Biochemist: A tryptophan sits in a helix of the target site, with a phenylalanine, a methionine and several basic residues nearby. The target is an ArnR1-like winged helix-turn-helix domain-containing protein from a Candidatus Bathyarchaeota archaeon, and the binder is a 75-residue minibinder.

Target sequence: MMKALLEFLSSGKRRSRLEIYMDVLRIIGSGVNKPTRIMFAANLSWRALKEIIADLERSGLIECKNVKDHTRIFITDKGRLVLRNLEAISAELVMLNAAPSMQFKQLANRRMLNEYGKY

Starting binder: NELFDEFFDLFEDQYDREQSEDGEDDAEFRAEMQAAAARLVRAAREADLSEEERREFRKLLSMFEEALEELAERQ

Predicted structure:
Amino acid sequence: MMKALLEFLSSGKRRSRLEIYMDVLRIIGSGVNKPTRIMFAANLSWRALKEIIADLERSGLIECKNVKDHTRIFITDKGRLVLRNLEAISAELVMLNAAPSMQFKQLANRRMLNEYGKY
Amino acid sequence: NELFDEFFDLFEDQYDREQSEDGEDDAEFRAEMQAAAARLVRAAREADLSEEERREFRKLLSMFEEALEELAERQ
């Protein structure tokens, strides 16, 4: 519990595995097809790049082709569909996280800034 | 920036080698990659890079060194 709390507090920029898959699929879908450019754009370690690409290819979400003796990576039709569905689900889950406690916190902050910042 | 493109080309060679090769000649390949990277680092020091470009170059160099360390660990 303490370890998990500390990771939550210190990892505000840490992405979940699902978020990493989505980021990579977005980058590939936008036309970035060189593995090392994908790595740099997605801010992945070398080991993570190889693991993520293998996962996505095994699942049929991307395909790797040899073009002029270099690996090039392309998103599949399945990959595009999965990405759209994941983004829709992610958007709904973010709204669930922002429900009671987030809504209350935002309302309290709004009242303080609006009324007392003026007075 | 031409320096960044050249560095990415080195990276691409590294990636393709790791996908298709066993461990044969890894030491020679690693030495060649290190030498090429050293030339690019020297060129970057002599170039008039913006502060943002220098940060991005350091990030790319750090990632490249990690990749070379993992290649050495394949032995």
């Amino acid at each position: 519990m303490m370890k998990a709390l500390l990771e939550f507090l210190s990892s505000g920029k840490r992405r979940s595995r699902l978020e990493i898959y989505m980021d990579v699929l977005r980058i590939i879908g936008s036309g970035v097809n060189k593995p090392t450019r994908i790595m740099f754009a997605a801010n992945l370690s070398w080991r993570a790049l190889k693991e993520i690409i293998a996962d996505l290819e095994r699942s049929g979400l991307i395909e790797c082709k040899n073009v002029k003796d270099h690996t090039r990576i392309f998103i599949t039709d399945k990959g595009r569909l999965v990405l759209r569905n994941l983004e829709a689900i992610s958007a709904e889950l973010v709204m669930l996280n922002a429900a009671p406690s987030m809504q209350f916190k935002q309302l309290a902050n709004r009242r303080m800034l609006n009324e007392y910042g003026k007075y | 920036n031409e320096l960044f493109d050249e560095f990415f080309d080195l990276f691409e060679d590294q990636y393709d080698r790791e996908q298709s090769e066993d461990g044969e000649d890894d030491a020679e390949f690693r030495a060649e990659m290190q030498a090429a990277a050293a030339r690019l680092v020297r060129a970057a020091r002599e170039a008039d890079l913006s502060e943002e470009e220098r940060r991005e170059f350091r990030k790319l160099l750090s990632m490249f060194e990690e990749a070379l360390e993992e290649l050495a660990e394949r032995q």

How should I read the results?

Structural biologist: The structures and binding effects all come from a model, so experiments might show something different. The binder meets the target with its first and third helices. Each mutant is built on and compared with the reference, the best design so far.

Biochemist: What happens with leucine 60 to alanine, in the binder's third helix?

Structural biologist: Predicted affinity decreases. Leu60 packs against the target's Phe40, and with alanine the model cannot place the binder confidently. A methyl group is probably too small to cover that ring.

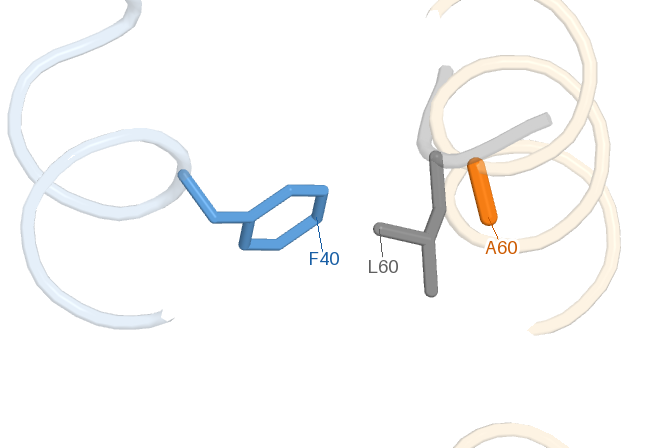
Leucine 60 to alanine, overlaid on the reference pose beside Phe40, with the old side chain gray, the new one orange and target residues blue. Throughout, dashed lines are the polar contacts of just the one model drawn; a bond that most other predictions lack is treated as absent in the text.

Biochemist: And glutamate 56 to lysine with glutamate 66 to asparagine, in the same helix?

Structural biologist: The mutant ranks worse. Glu56 rests on the target's Phe40, which lysine only grazes, and Glu66 lies against the target's Ser45 and Trp46, whereas asparagine finds no lasting partner. The binder's Glu70 gains a hydrogen bond to the backbone of the target's Arg47 but loses its salt bridge to Lys50, which the binder's Arg74 now approaches. Removing acids beside a basic surface may hurt, though the two substitutions cannot be separated.

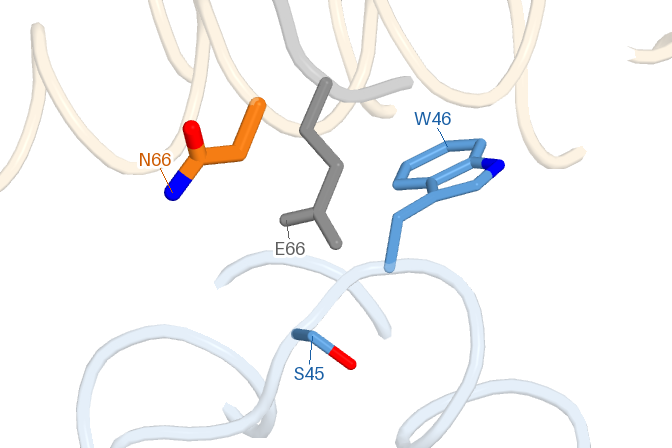
Glutamate 66 to asparagine, with the target's Ser45 and Trp46.

Biochemist: What about methionine 63 to isoleucine?

Structural biologist: Predicted binding is reduced. From the third helix, Met63 spans the target's Met39, Phe40 and Asn43, while isoleucine reaches only Met39. The shorter, branched chain seems to lack the necessary reach. The binder's Arg74 also comes near the target's Lys50, a like charge.

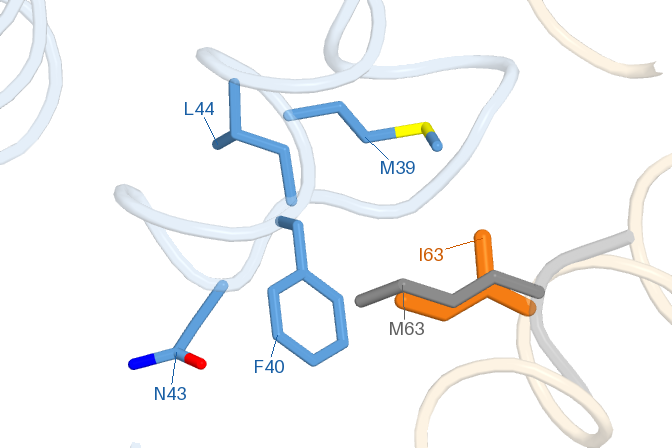
Methionine 63 to isoleucine, with the target's Met39, Phe40, Asn43 and Leu44.

Biochemist: In the first helix, how does phenylalanine 8 to alanine fare?

Structural biologist: It is predicted to be severely damaging. Phe8 lies across the target's Thr36, Arg37 and Phe40, and the alanine mutant has no reliable docked arrangement. Removing the ring presumably takes away a major nonpolar anchor.

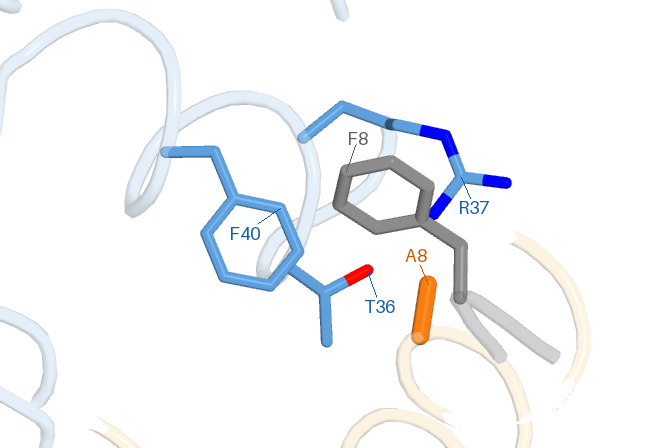
Phenylalanine 8 to alanine, with the target's Thr36, Arg37 and Phe40.

Biochemist: Further along that helix, aspartate 13 to glycine with glutamine 14 to isoleucine?

Structural biologist: Predicted affinity increases greatly, and this mutant becomes the reference. Asp13 only brushes the target's His70, and glycine makes no consistent contact. Ile14 packs on the target's Trp46, as glutamine does, while the binder's Asp16 loses a hydrogen bond to the target's Thr71. A nonpolar chain may suit the indole ring better, but the contacts do not explain so large a gain, and either substitution could contribute.

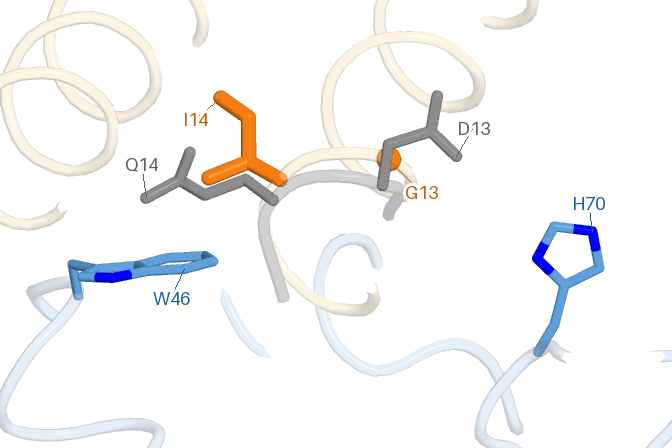
Glutamine 14 to isoleucine and aspartate 13 to glycine, with the target's Trp46 and His70.

Biochemist: What does leucine 60 to valine do?

Structural biologist: This mutant is less likely to bind, by the model. Valine still touches the target's Phe40, but it is shorter and less comfortable in a helix. Taken with the alanine result, that suggests the position needs leucine's length.

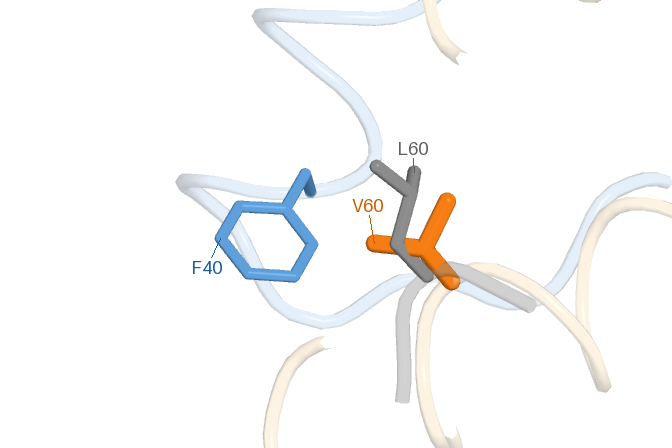
Leucine 60 to valine, with the target's Phe40.

Biochemist: And isoleucine 14 to tyrosine?

Structural biologist: It ranks far worse. Both side chains contact the target's Trp46, but with tyrosine the binder's Glu66 loses its packing and backbone hydrogen bond to Trp46, and its Lys59 loses a hydrogen bond to the target's Asn43. The binder's Glu18 does gain packing on the target's Lys50. The larger ring may push the third helix out of position.

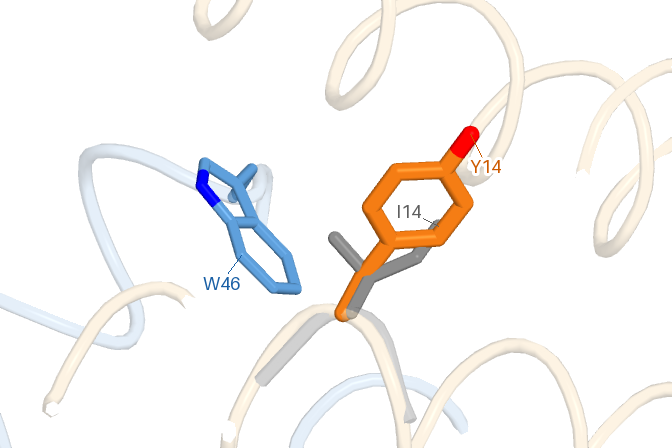
Isoleucine 14 to tyrosine, with the target's Trp46.

Biochemist: How about glutamate 12 to proline?

Structural biologist: Predicted binding is sharply reduced. Glu12 leans on the target's His70 and forms a salt bridge with its Arg72, while the proline mutant cannot be positioned with confidence. Proline removes the charge and lacks the backbone amide hydrogen a helix needs, so it probably distorts the first helix.

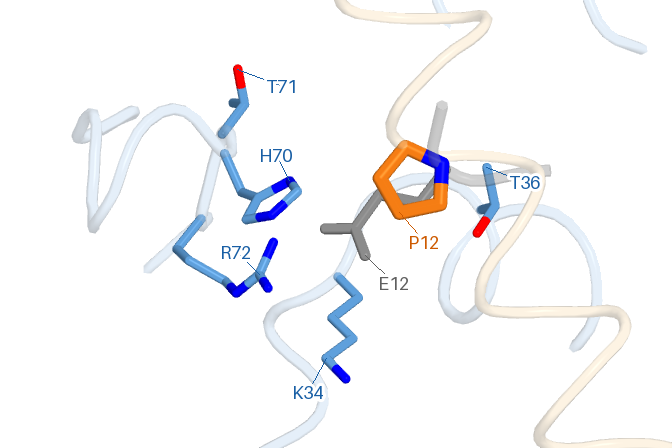
Glutamate 12 to proline, overlaid on the reference pose, with the target's Lys34, Thr36, His70, Thr71 and Arg72.

Biochemist: Near the end of the third helix, glutamate 73 to aspartate?

Structural biologist: That is predicted to be tolerated, ranking about level, so the reference stays. Glu73 hardly reaches the target's Arg47, and aspartate has no stable contact. There seems to be little to lose at this edge.

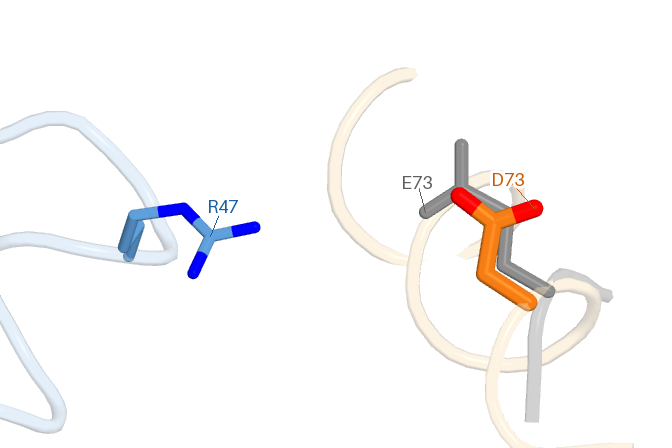
Glutamate 73 to aspartate, with the target's Arg47.

Biochemist: What of phenylalanine 11 to tyrosine with glutamate 70 to methionine?

Structural biologist: Predicted affinity decreases steeply. Tyrosine keeps Phe11's contacts with the target's Thr36, Met39 and Trp46. Methionine packs on the target's Trp46 and Arg47 but cannot make Glu70's salt bridges to Arg47 and Lys50. The binder's Glu12 gains a hydrogen bond to the target's His70, and its Glu18 gains packing on Lys50. The cost could come from the lost charge, a hydroxyl in nonpolar surroundings, or both.

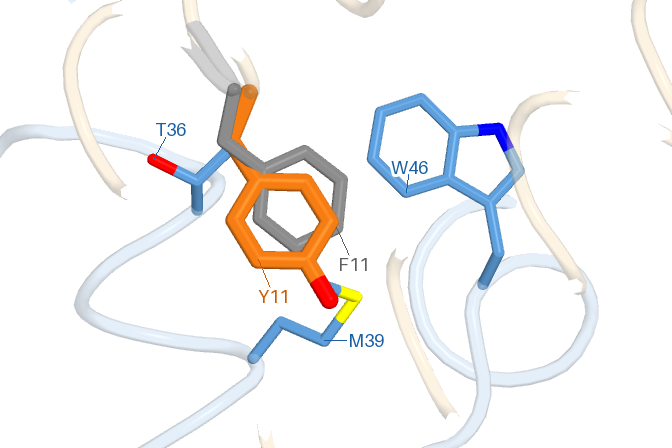
Phenylalanine 11 to tyrosine, with the target's Thr36, Met39 and Trp46.

Biochemist: And phenylalanine 11 to tryptophan, on its own?

Structural biologist: The mutant ranks much worse. The new ring keeps the target's Thr36 and Met39 but loses Trp46. The binder's Met63 also comes away from the target's Phe40 and Asn43, and its Glu66 loses the hydrogen bond to Trp46's backbone. This space appears to fit phenylalanine closely, with extra bulk disturbing the neighbouring helix.

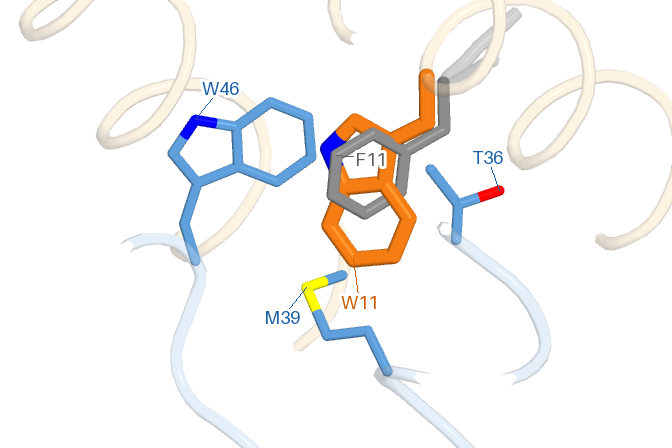
Phenylalanine 11 to tryptophan, with the target's Thr36, Met39 and Trp46.

Biochemist: What comes of aspartate 5 to tryptophan with glutamate 70 to aspartate?

Structural biologist: Together they are predicted to be very damaging. Early in the first helix, Trp5 rests on the target's Arg37 in place of Asp5's salt bridge. Asp70 retains the target's Trp46 and the salt bridge to Lys50, but loses the one to Arg47. Each substitution leaves an arginine short of an acidic partner, a plausible cost that cannot be divided between them.

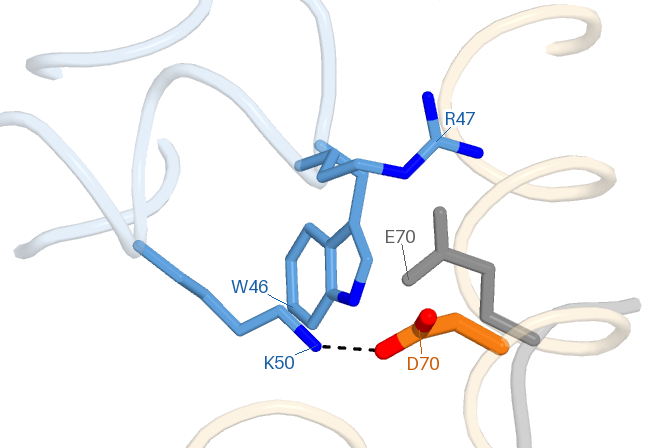
Glutamate 70 to aspartate, with the target's Trp46, Arg47 and Lys50.

Biochemist: How about phenylalanine 8 to isoleucine with methionine 63 to tryptophan?

Structural biologist: Predicted binding is reduced. Ile8 keeps the target's Thr36, Arg37 and Phe40, adding a backbone hydrogen bond to Thr36. Trp63 extends methionine's contacts to the target's Leu44 and Ser45, and the binder's Asp16 regains its hydrogen bond to Thr71. However, the binder's Lys59 loses its packing on the target's Phe40 and Asn43 and its hydrogen bond to Phe40's backbone. Touching more residues need not mean fitting better, and either substitution may be responsible.

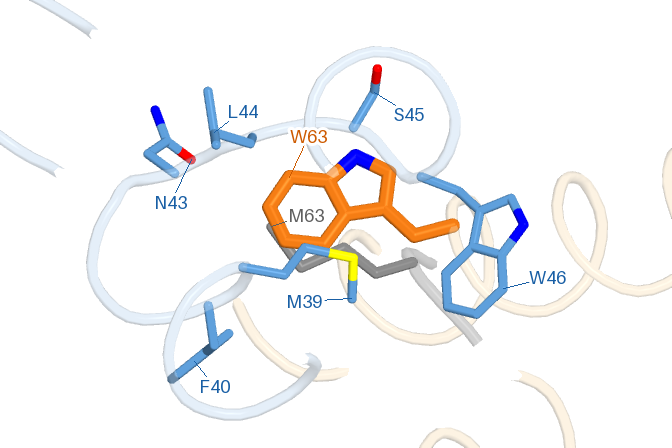
Methionine 63 to tryptophan, with the target's Met39, Phe40, Asn43, Leu44, Ser45 and Trp46.

Biochemist: What happens with glutamate 12 to aspartate?

Structural biologist: Predicted binding is greatly improved, and this is the new reference. The shorter acid switches partners on the target, leaving His70 and Arg72 to pack on Thr36, hydrogen bond to its side chain and backbone, and form a salt bridge with Arg37. Those residues lie at the start of a helix, where free backbone amides welcome a carboxylate, which may explain the gain. The binder's Phe8 adds a backbone hydrogen bond to Thr36, and its Asp16 recovers the bond to Thr71. These apparently outweigh lost packing of the binder's Lys59 and Met63 on the target's Asn43, and the loss of Lys59's bond to Phe40's backbone.

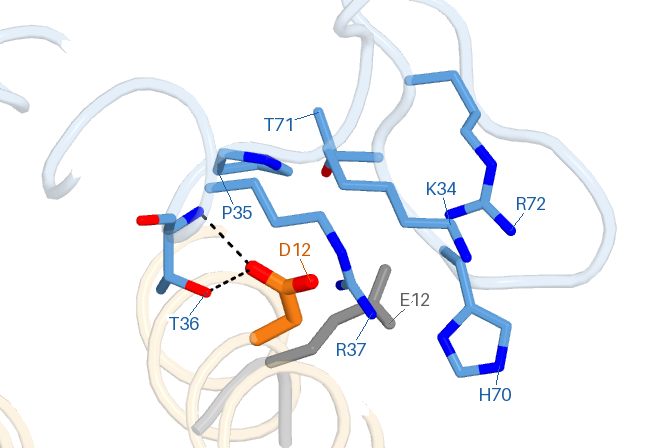
Glutamate 12 to aspartate, with the target's Lys34, Pro35, Thr36, Arg37, His70, Thr71 and Arg72.

Biochemist: In the third helix, lysine 59 to serine?

Structural biologist: Predicted binding is essentially unchanged, and lysine stays. Lys59 packs on the target's Phe40 and hydrogen bonds to Asn43, while serine just skims Phe40. Those lysine contacts seem to add little here.

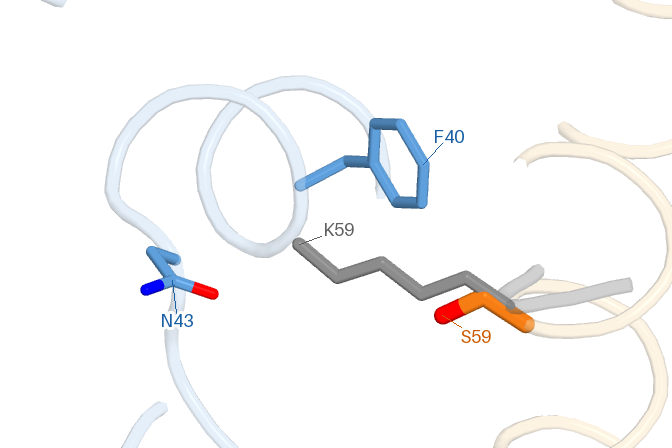
Lysine 59 to serine, with the target's Phe40 and Asn43.

Biochemist: And isoleucine 14 to glutamine with glutamate 56 to alanine?

Structural biologist: The mutant is much less likely to bind, by the model. Gln14 still meets the target's Trp46, but Ala56 scarcely reaches Phe40. The binder's Glu70 loses its packing on Trp46 while gaining a hydrogen bond to the target's Arg47 backbone, and its Lys59 loses the bond to Asn43. This fits a preference for isoleucine at 14, though the loss of Glu56 could matter too.

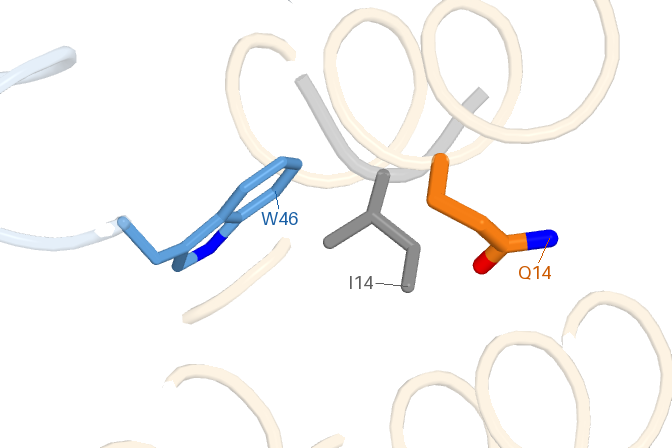
Isoleucine 14 to glutamine, with the target's Trp46.

Biochemist: What about glutamate 18 to arginine with lysine 59 to arginine?

Structural biologist: It ranks worse. Arg18 stays against the target's Trp46, but a positive charge now sits beside Lys50 where Glu18 forms a salt bridge. Arg59 keeps lysine's contacts and adds a hydrogen bond to the target's Phe40 backbone, and the binder's Glu73 pairs with the target's Arg47. Repulsion at 18 is the likelier cause, although it is not tested alone.

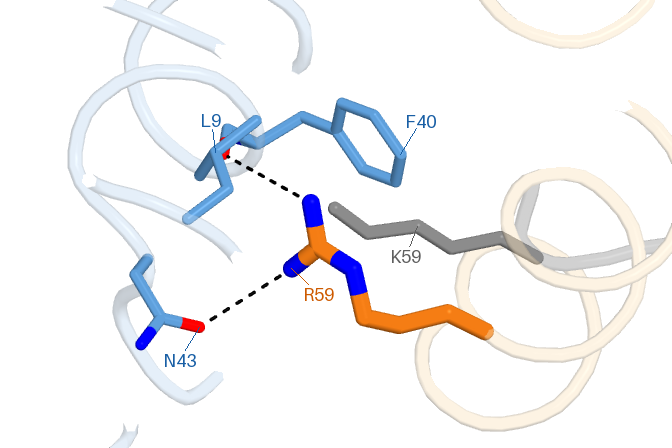
Lysine 59 to arginine, with the target's Leu9, Phe40 and Asn43.

Biochemist: How does phenylalanine 8 to leucine with aspartate 9 to glutamate fare?

Structural biologist: Predicted affinity decreases. Leu8 holds the target's Thr36 and Arg37 but misses Phe40, which also loses the binder's Leu60 while gaining its Phe4. Glu9 keeps Asp9's salt bridge to Arg37 and adds one to the target's Lys34, but the binder's Asp12 loses its bridge to Arg37. Either looser aromatic packing or the rearranged charges could account for this.

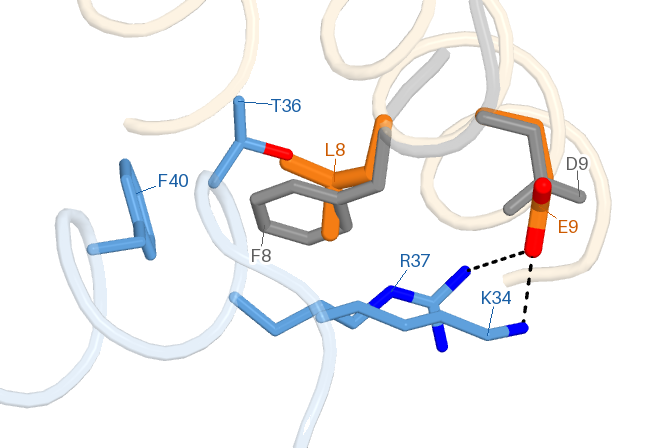
Phenylalanine 8 to leucine and aspartate 9 to glutamate, with the target's Lys34, Thr36, Arg37 and Phe40.

Biochemist: And aspartate 9 to asparagine with tyrosine 15 to phenylalanine?

Structural biologist: The pair is predicted to be damaging. Asn9 offers the target's Arg37 a neutral hydrogen bond in place of a salt bridge. Phe15 keeps tyrosine's packing on the target's Pro35, Trp46, Leu49 and Thr71. The contacts point to the lost charge, but the missing hydroxyl may also count.

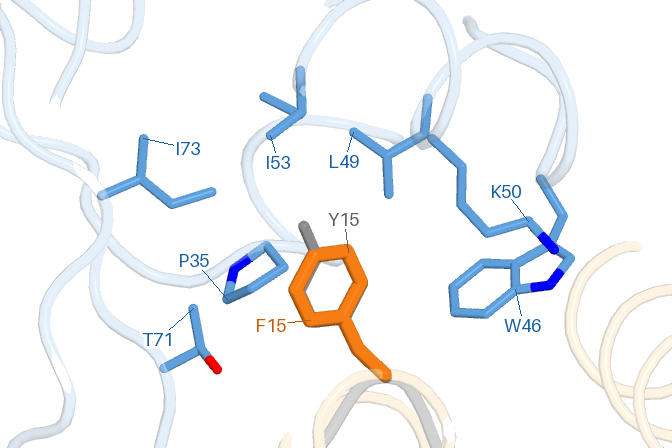
Tyrosine 15 to phenylalanine, with the target's Pro35, Trp46, Leu49, Lys50, Ile53, Thr71 and Ile73.

Biochemist: Which design is best overall?

Structural biologist: The one carrying glutamate 12 to aspartate, aspartate 13 to glycine and glutamine 14 to isoleucine. It ranks far better than the start, and its predicted interface is confident.

Its sequence is: NELFDEFFDLFDGIYDREQSEDGEDDAEFRAEMQAAAARLVRAAREADLSEEERREFRKLLSMFEEALEELAERQ

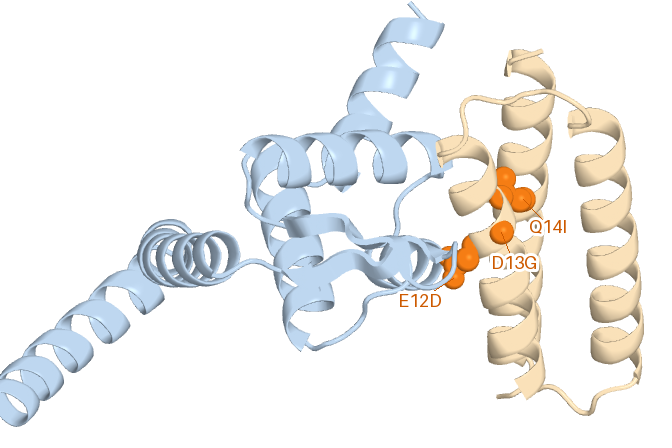
The final complex, with the target pale blue, the binder pale orange and side chains that differ from the start as orange spheres.

Biochemist: So what does this target want from a binder?

Structural biologist: The predictions favor closely fitted nonpolar side chains around its Trp46, Met39 and Phe40. On the binder, Phe11, Ile14 and Tyr15 meet Trp46, while Phe8, Leu60 and Met63 cover Phe40. They also favor acids facing the target's basic and polar groups: a short aspartate at 12 for Thr36 and Arg37, with Asp5 and Asp9 alongside, Glu18 for Lys50, and Glu70 for Arg47 and Lys50. Apart from position 12, the support for those acids comes from paired substitutions. The binder's Asp16 bonds to the target's His70 and Thr71 but is untested, while positions 59 and 73 allow some change. The predictions argue against shrinking 8 or 60, isoleucine at 63, larger rings at 11 or 14, proline at 12, and probably a positive charge facing the target's Lys50.